# Mutating a minibinder against a Bacteroidota DUF4440 protein

The target was a DUF4440 domain-containing protein from Bacteroidota, possibly just one domain of the full protein. Its binding site consisted mostly of β-strands bearing both hydrophobic and polar side chains, along with nearby loops and an N-terminal helix.

Target sequence: MNWIKICLLLIFAGTATGLSAQKNKDVETVKSILLRQADDWNRGDIDAFMVGYWTSEKLQFIGGNGVTYGWQNTLERYKRVYPDQAAMGKLKFDILEVQQLSKKVIMLTGKYTLTRENDQPTGHFLLVWRKIKGDWVIVADHSSSAS

Starting binder, 69 residues: DDDDDDDDFDDEFDEEEYEDFAELLERLSSNPKQAKILLYHLSHMNDEDRIAFLKRIIWAYKDDDDFIQ

Predicted complex (target, then binder):
Amino acid sequence: MNWIKICLLLIFAGTATGLSAQKNKDVETVKSILLRQADDWNRGDIDAFMVGYWTSEKLQFIGGNGVTYGWQNTLERYKRVYPDQAAMGKLKFDILEVQQLSKKVIMLTGKYTLTRENDQPTGHFLLVWRKIKGDWVIVADHSSSAS
Amino acid sequence: DDDDDDDDFDDEFDEEEYEDFAELLERLSSNPKQAKILLYHLSHMNDEDRIAFLKRIIWAYKDDDDFIQ
């Protein structure tokens, strides 16, 4: 199935019969974890921030022009791009949409705003969460910068 | 070749993959907002990353922990 076909299916599927949104404990758990990650970031603690991510070499992190695979590689990428508190700034998440796709899968989309002394980078992110051995973790993350 | 570097890949699932993908698309379609945002993110990926991301969603959607190890 090529990319154009997938786009058309998603567009036309949006006009089809929908399942009612459900509020559930899992969705609130994932939102809570994400907000805690922002708190960890705002304390300057990237290691704590990374606990929300799947500790696996298979973790998929897509940003800029490519994908980074692996929890350790992703941690190192964050520390390289944000080497001090001035670079880290103050992080705010705005959750746009959360949808549970199965008992073990949640898709969450949102916006980030990073407030720093001389700029305010923003962008959008899409997170795929999976429940693995009782814990909800991010298994795929795509982040797109607005500027 | 496209049979993948791993024998367990089976080219990202055969008929079972198709059924899982169709079910996944049906669930995504029930939330037009989320579908639109997903399309936004997919449009900002190159072809290789887009395929990898879609395969990850399908993989995550499967109710079998064999793929997680």

The binder met this surface mainly through helices 2, 3 and 4. All structures were computed, and every effect on binding was judged from a prediction model's view of the interface, not measured. Each mutant was made from, and compared with, the best design so far, called the reference.

## 1. K33A

Binder K33, in helix 3, lay against target E97. Trimming it to alanine was predicted to be deleterious. A33 still touched E97, so the contacts alone did not explain the drop, though a positive charge may have been useful beside that glutamate.

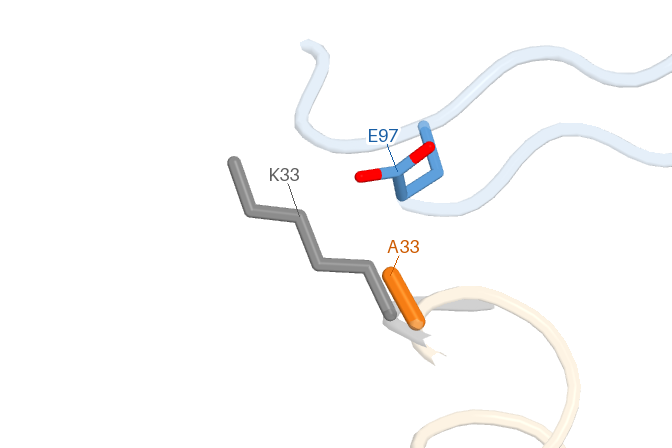
K33A beside target E97, with the old side chain in gray, the new one in orange and the target in blue. Dashes in these pictures mark polar contacts in a single prediction; the text counts only contacts that most of the models share.

## 2. Y40W

In helix 3, binder Y40 rested on target H124 and hydrogen-bonded to S144. The tryptophan mutant ranked higher and became the reference. W40 packed against both residues without the hydrogen bond, suggesting that a broader aromatic face suited this patch better than a hydroxyl did.

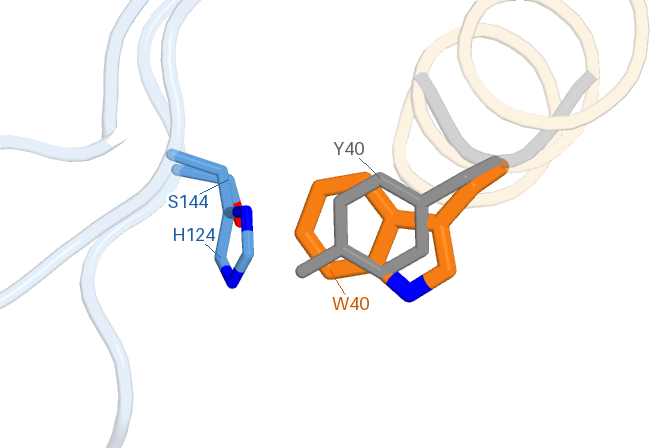
Y40W with target H124 and S144.

## 3. L28F/A60V

Binder L28, in helix 2, contacted target L101 and M107. A60, in helix 4, touched target V105 and made a backbone hydrogen bond to R130. By the model, the double mutant was far less likely to bind. F28 kept only M107, while V60 added V128 but lost the R130 bond. Extra bulk may have disturbed how either helix sat, but the two effects could not be separated.

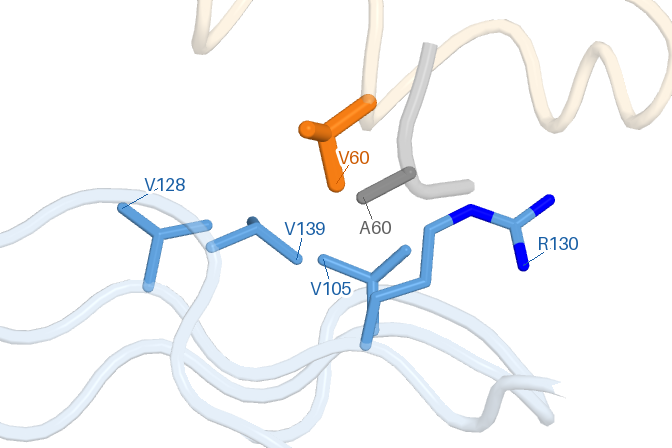
A60V among target V105, V128, R130 and V139.

## 4. K33V/R56N

In the reference, binder K33 formed a salt bridge with target E97. R56, in helix 4, lay against target Q60 and hydrogen-bonded to the backbone of K58 and V139. This pair ranked far lower. V33 merely touched E97, and N56 met Q60 and A140 without the backbone bonds. Binder N31 and Q34 also lost packing against E97, so valine, a poor helix former, may have unsettled the start of helix 3, although R56N could also have contributed.

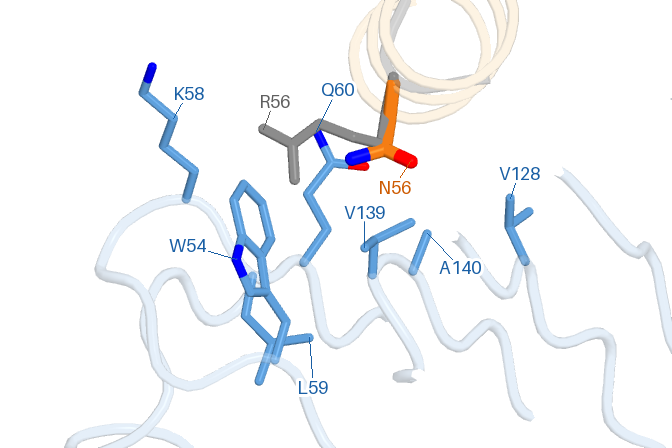
R56N near target K58, Q60, V139 and A140.

## 5. L28P

Proline replaced binder L28, the helix 2 partner of target L101 and M107. The mutation was predicted to be strongly deleterious, and the model could not place the binder with confidence. Proline lacks the amide hydrogen needed for helical hydrogen bonding, so it probably distorted the helix.

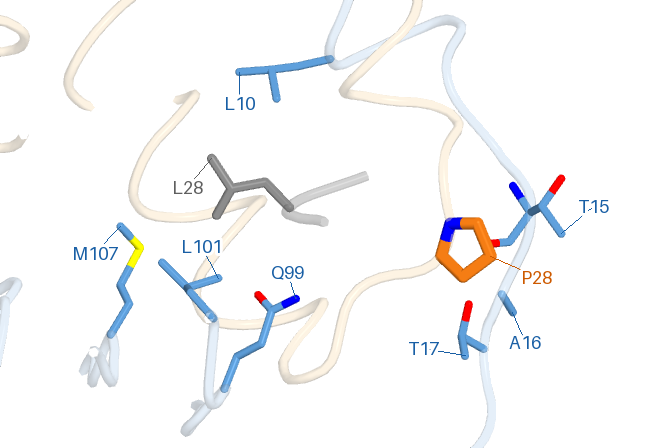
L28P laid onto the reference pose, near target Q99, L101 and M107.

## 6. S29L

Binder S29, in helix 2, touched target A13. Leucine left the ranking about unchanged. L29 found no lasting partner on the target, which suggested that the A13 contact mattered little.

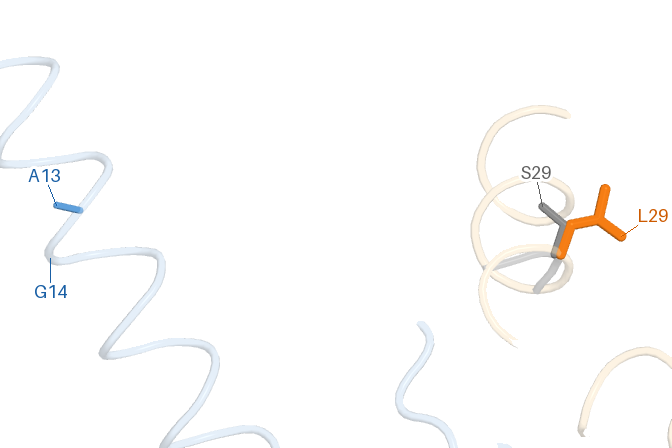
S29L beside target A13 and G14.

## 7. H41Q

From helix 3, binder H41 nestled against target H124, F125, L126 and H142, also hydrogen-bonding to H142. Glutamine made binding much less likely, by the model, and no reliable pose emerged. Glutamine can form hydrogen bonds too, so the missing ingredient may have been the flat ring's fit among these side chains.

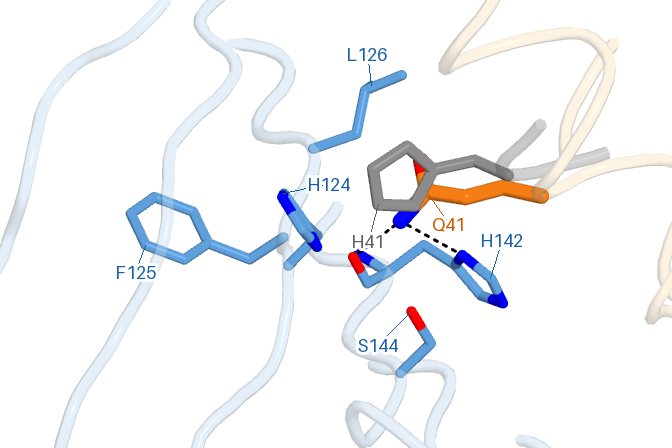
H41Q with target H124, F125, L126 and H142.

## 8. Q34Y

Binder Q34, in helix 3, contacted target E97, M107 and T109, with hydrogen bonds to T109 and the M107 backbone. The tyrosine mutant ranked much lower. Y34 touched M107, T109 and L126 but gave up E97 and both bonds. Its rigid ring probably fitted poorly in a space occupied by a slender, flexible chain.

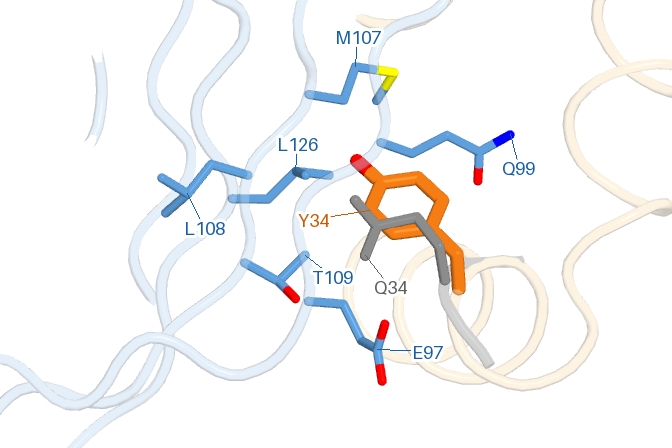
Q34Y among target E97, M107, T109 and L126.

## 9. F21W/N31F

Binder F21, in helix 2, touched target M1 and I6. N31, in the following loop, contacted target E97 and Q99 and hydrogen-bonded to E97. Together the mutations were predicted to be deleterious. W21 only grazed M1, and F31 lay on Q99 and L101. Losing the polar link to E97 was a plausible cause, though neither mutation was tested alone.

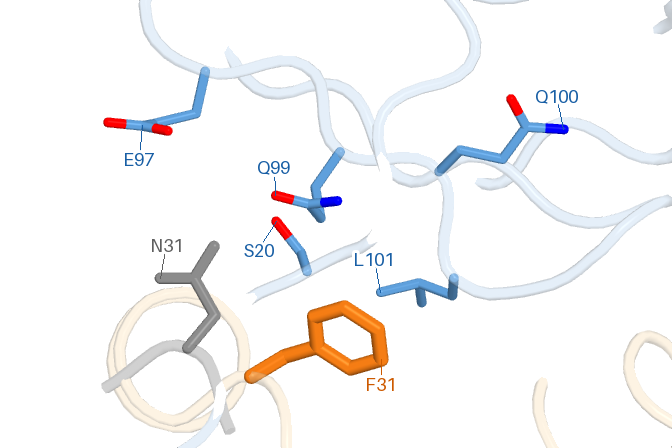
N31F near target E97, Q99 and L101.

## 10. M45Y

Binder M45, in the loop between helices 3 and 4, leaned on target H142. With tyrosine there, the design ranked far lower and its placement became uncertain. A stiff aromatic ring may have been unable to follow the surface as methionine did.

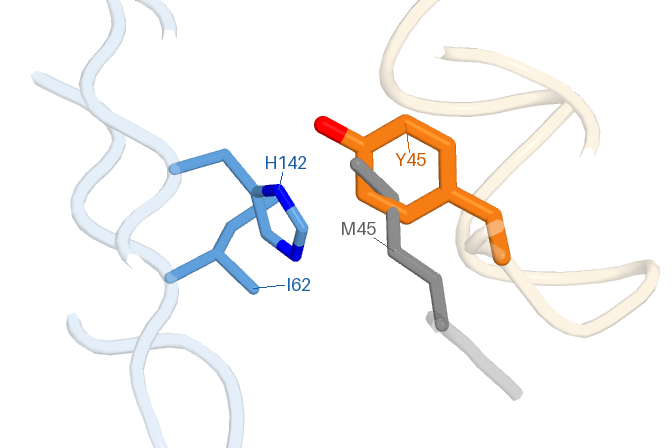
M45Y with target I62 and H142.

## 11. L24F/R56I

Binder L24, in helix 2, just brushed target L101, while R56 touched target Q60 and bonded to the K58 and V139 backbone. The model rated this mutant far less likely to bind and gave no trustworthy pose. Added bulk at position 24 or a β-branched residue in helix 4 could have been responsible.

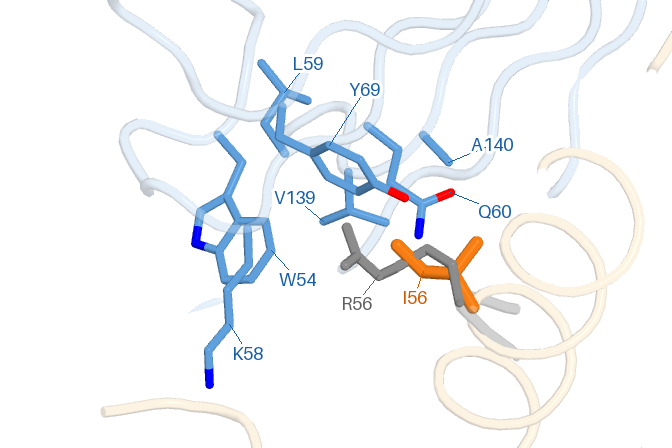
R56I near target K58, Q60, V139 and A140.

## 12. F53R

Binder F53, in helix 4, covered target I62, L126, A140 and H142. Arginine was predicted to be highly deleterious, leaving no dependable binding arrangement. It likely put a charge on a mostly hydrophobic patch, with nothing to repay the cost of shedding water.

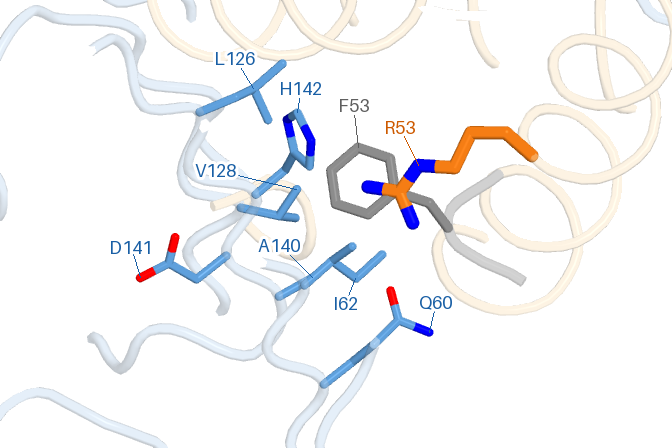
F53R laid onto the reference pose, among target I62, L126, V128, A140 and H142.

## 13. L28I/L38F

Binder L28 contacted target L101 and M107, and L38, in helix 3, touched target L126. This mutant was more likely to bind, by the model, so both mutations joined Y40W in the reference. I28 kept its partners, while F38 spanned M107 and L126. Elsewhere, binder S30 gained a hydrogen bond to target Q99, and F53 reached target V128. Fuller coverage of the hydrophobic strands probably helped, although neither mutation could be credited alone.

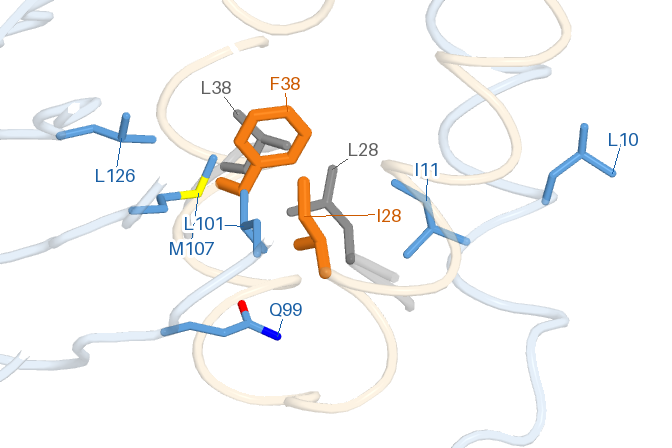
L28I/L38F with target Q99, L101, M107 and L126.

## 14. A35G/D66P

Binder A35, in helix 3, scarcely reached target I11, and D66, in the C-terminal tail, had no stable partner. The pair was predicted to be neutral. Neither G35 nor P66 held a target contact, consistent with both lying outside the working interface.

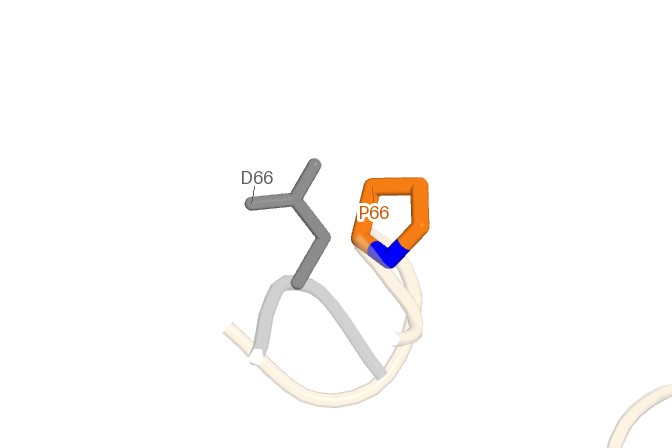
D66P, with no target residue close enough to be drawn.

## 15. R27F/N31H

Binder R27, in helix 2, lay along target L101 and hydrogen-bonded to its backbone, while its own backbone bonded to Q99. Binder N31 hydrogen-bonded to target E97. The mutant ranked far below the reference. The pose shifted, F27 retained only the Q99 bond, and H31 switched from E97 to Q99. As in mutant 9, position 31 lost its E97 bond, but losing the hold on L101 may have mattered as much.

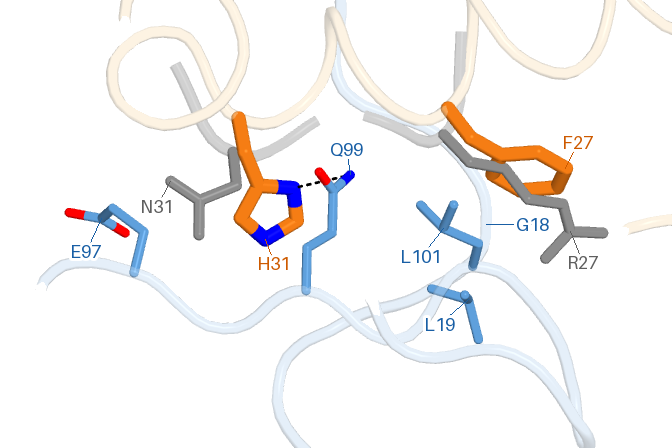
R27F/N31H near target E97, Q99 and L101.

## 16. R56L/D66P

Binder R56 contacted target K58 and Q60 and bonded to the K58 and V139 backbone, whereas D66 had no regular contact. The ranking hardly moved. L56 settled against Q60 and A140, and P66 stayed free. Arginine's hydrogen bonds thus looked replaceable. Leucine favors helices more than asparagine or isoleucine does, which might explain the contrast with mutants 4 and 11, but so might their accompanying mutations.

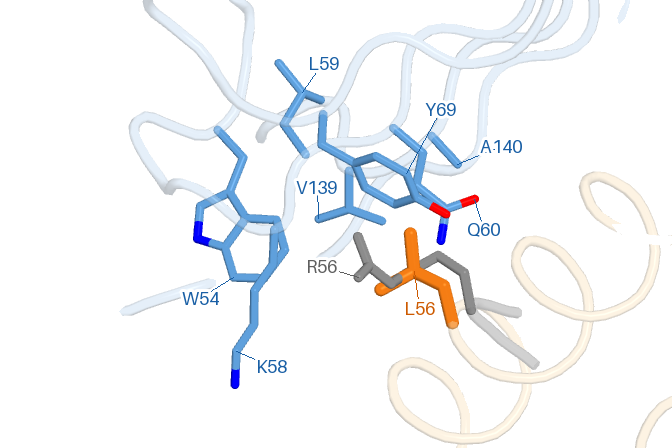
R56L with target K58, Q60, V139 and A140.

## 17. Q34M

Binder Q34 now touched target E97, Q99, M107 and T109, still hydrogen-bonding to the latter two. Methionine was about as likely to bind, by the model. M34 packed against E97, V98, M107 and T109 without those bonds, suggesting that tyrosine's problem had been shape. The salt bridge from binder K33 to target E97 also disappeared, so it did not seem essential.

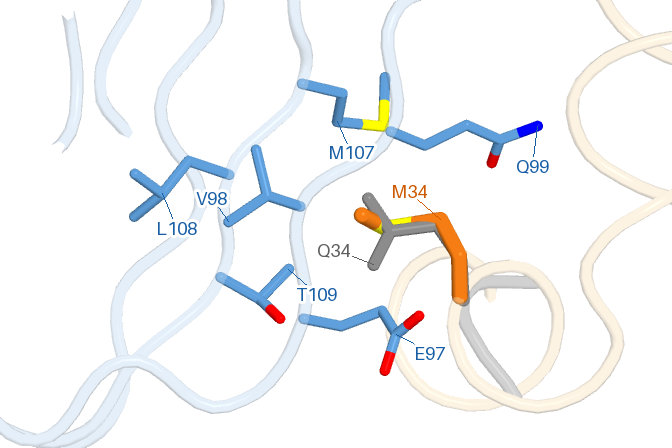
Q34M among target E97, V98, M107 and T109.

## 18. D66P

Binder D66, in the tail, made no persistent contact with the target. On its own, proline was predicted to be neutral. P66 made none either, and the loop presumably accommodated a constraint that a helix would resist.

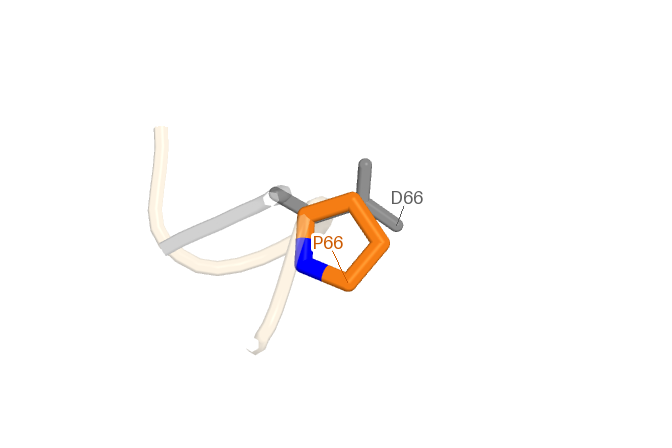
D66P, without any target residue near enough to show.

## 19. L24V/N46K

Binder L24 lightly touched target L101, and N46, in the loop before helix 4, had no consistent partner. This mutant ranked about level with the reference. Neither V24 nor K46 engaged the target steadily, so both positions appeared peripheral.

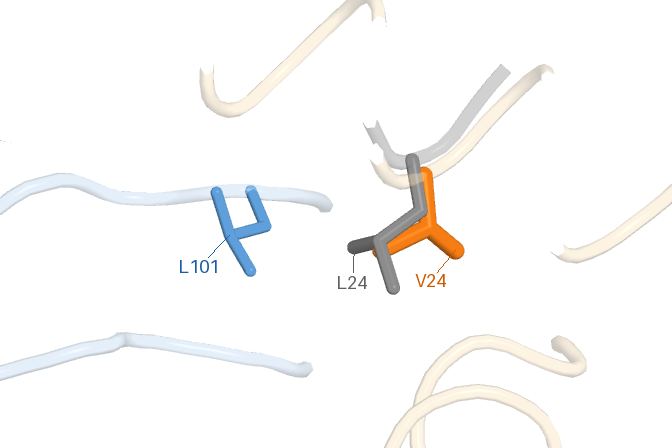
L24V beside target L101.

## What this target wants from a binder

The best design was mutant 13, carrying L28I/L38F/Y40W. It ranked far higher than the start, and its interface was predicted with confidence.

Final sequence: DDDDDDDDFDDEFDEEEYEDFAELLERISSNPKQAKIFLWHLSHMNDEDRIAFLKRIIWAYKDDDDFIQ

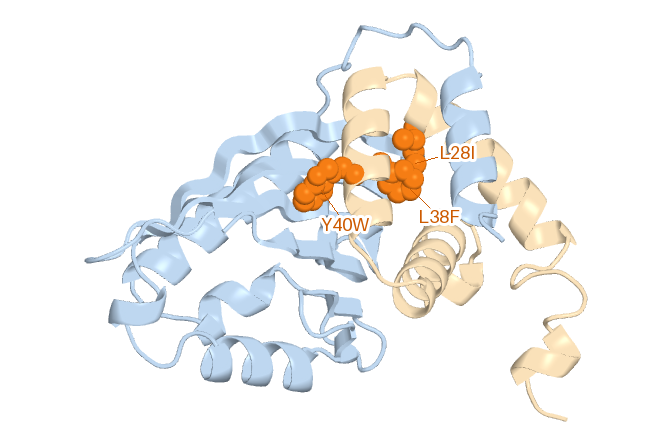
The final complex, with the target in pale blue, the binder in pale orange and side chains that differ from the start as orange spheres.

The predictions favored hydrophobic and aromatic coverage of the target's strands: binder I28 on L101 and M107, F38 across M107 and L126, and F53 on I62, L126, V128 and A140. Around target H124 and H142, they favored a broad ring at binder position 40, histidine at 41 and methionine over tyrosine at 45.

Near target E97 and Q99, they supported keeping binder K33 and, on evidence from double mutants only, R27 and N31. Position 34 accepted a slender, flexible chain, whether polar or not, and position 56 accepted arginine or leucine. Binder positions 29, 35, 46 and 66 tolerated the mutations tried.

The changes to avoid, by the model, were proline at binder position 28, a charge in place of F53, loss of the H41 ring, and bulky tyrosines at 34 or 45.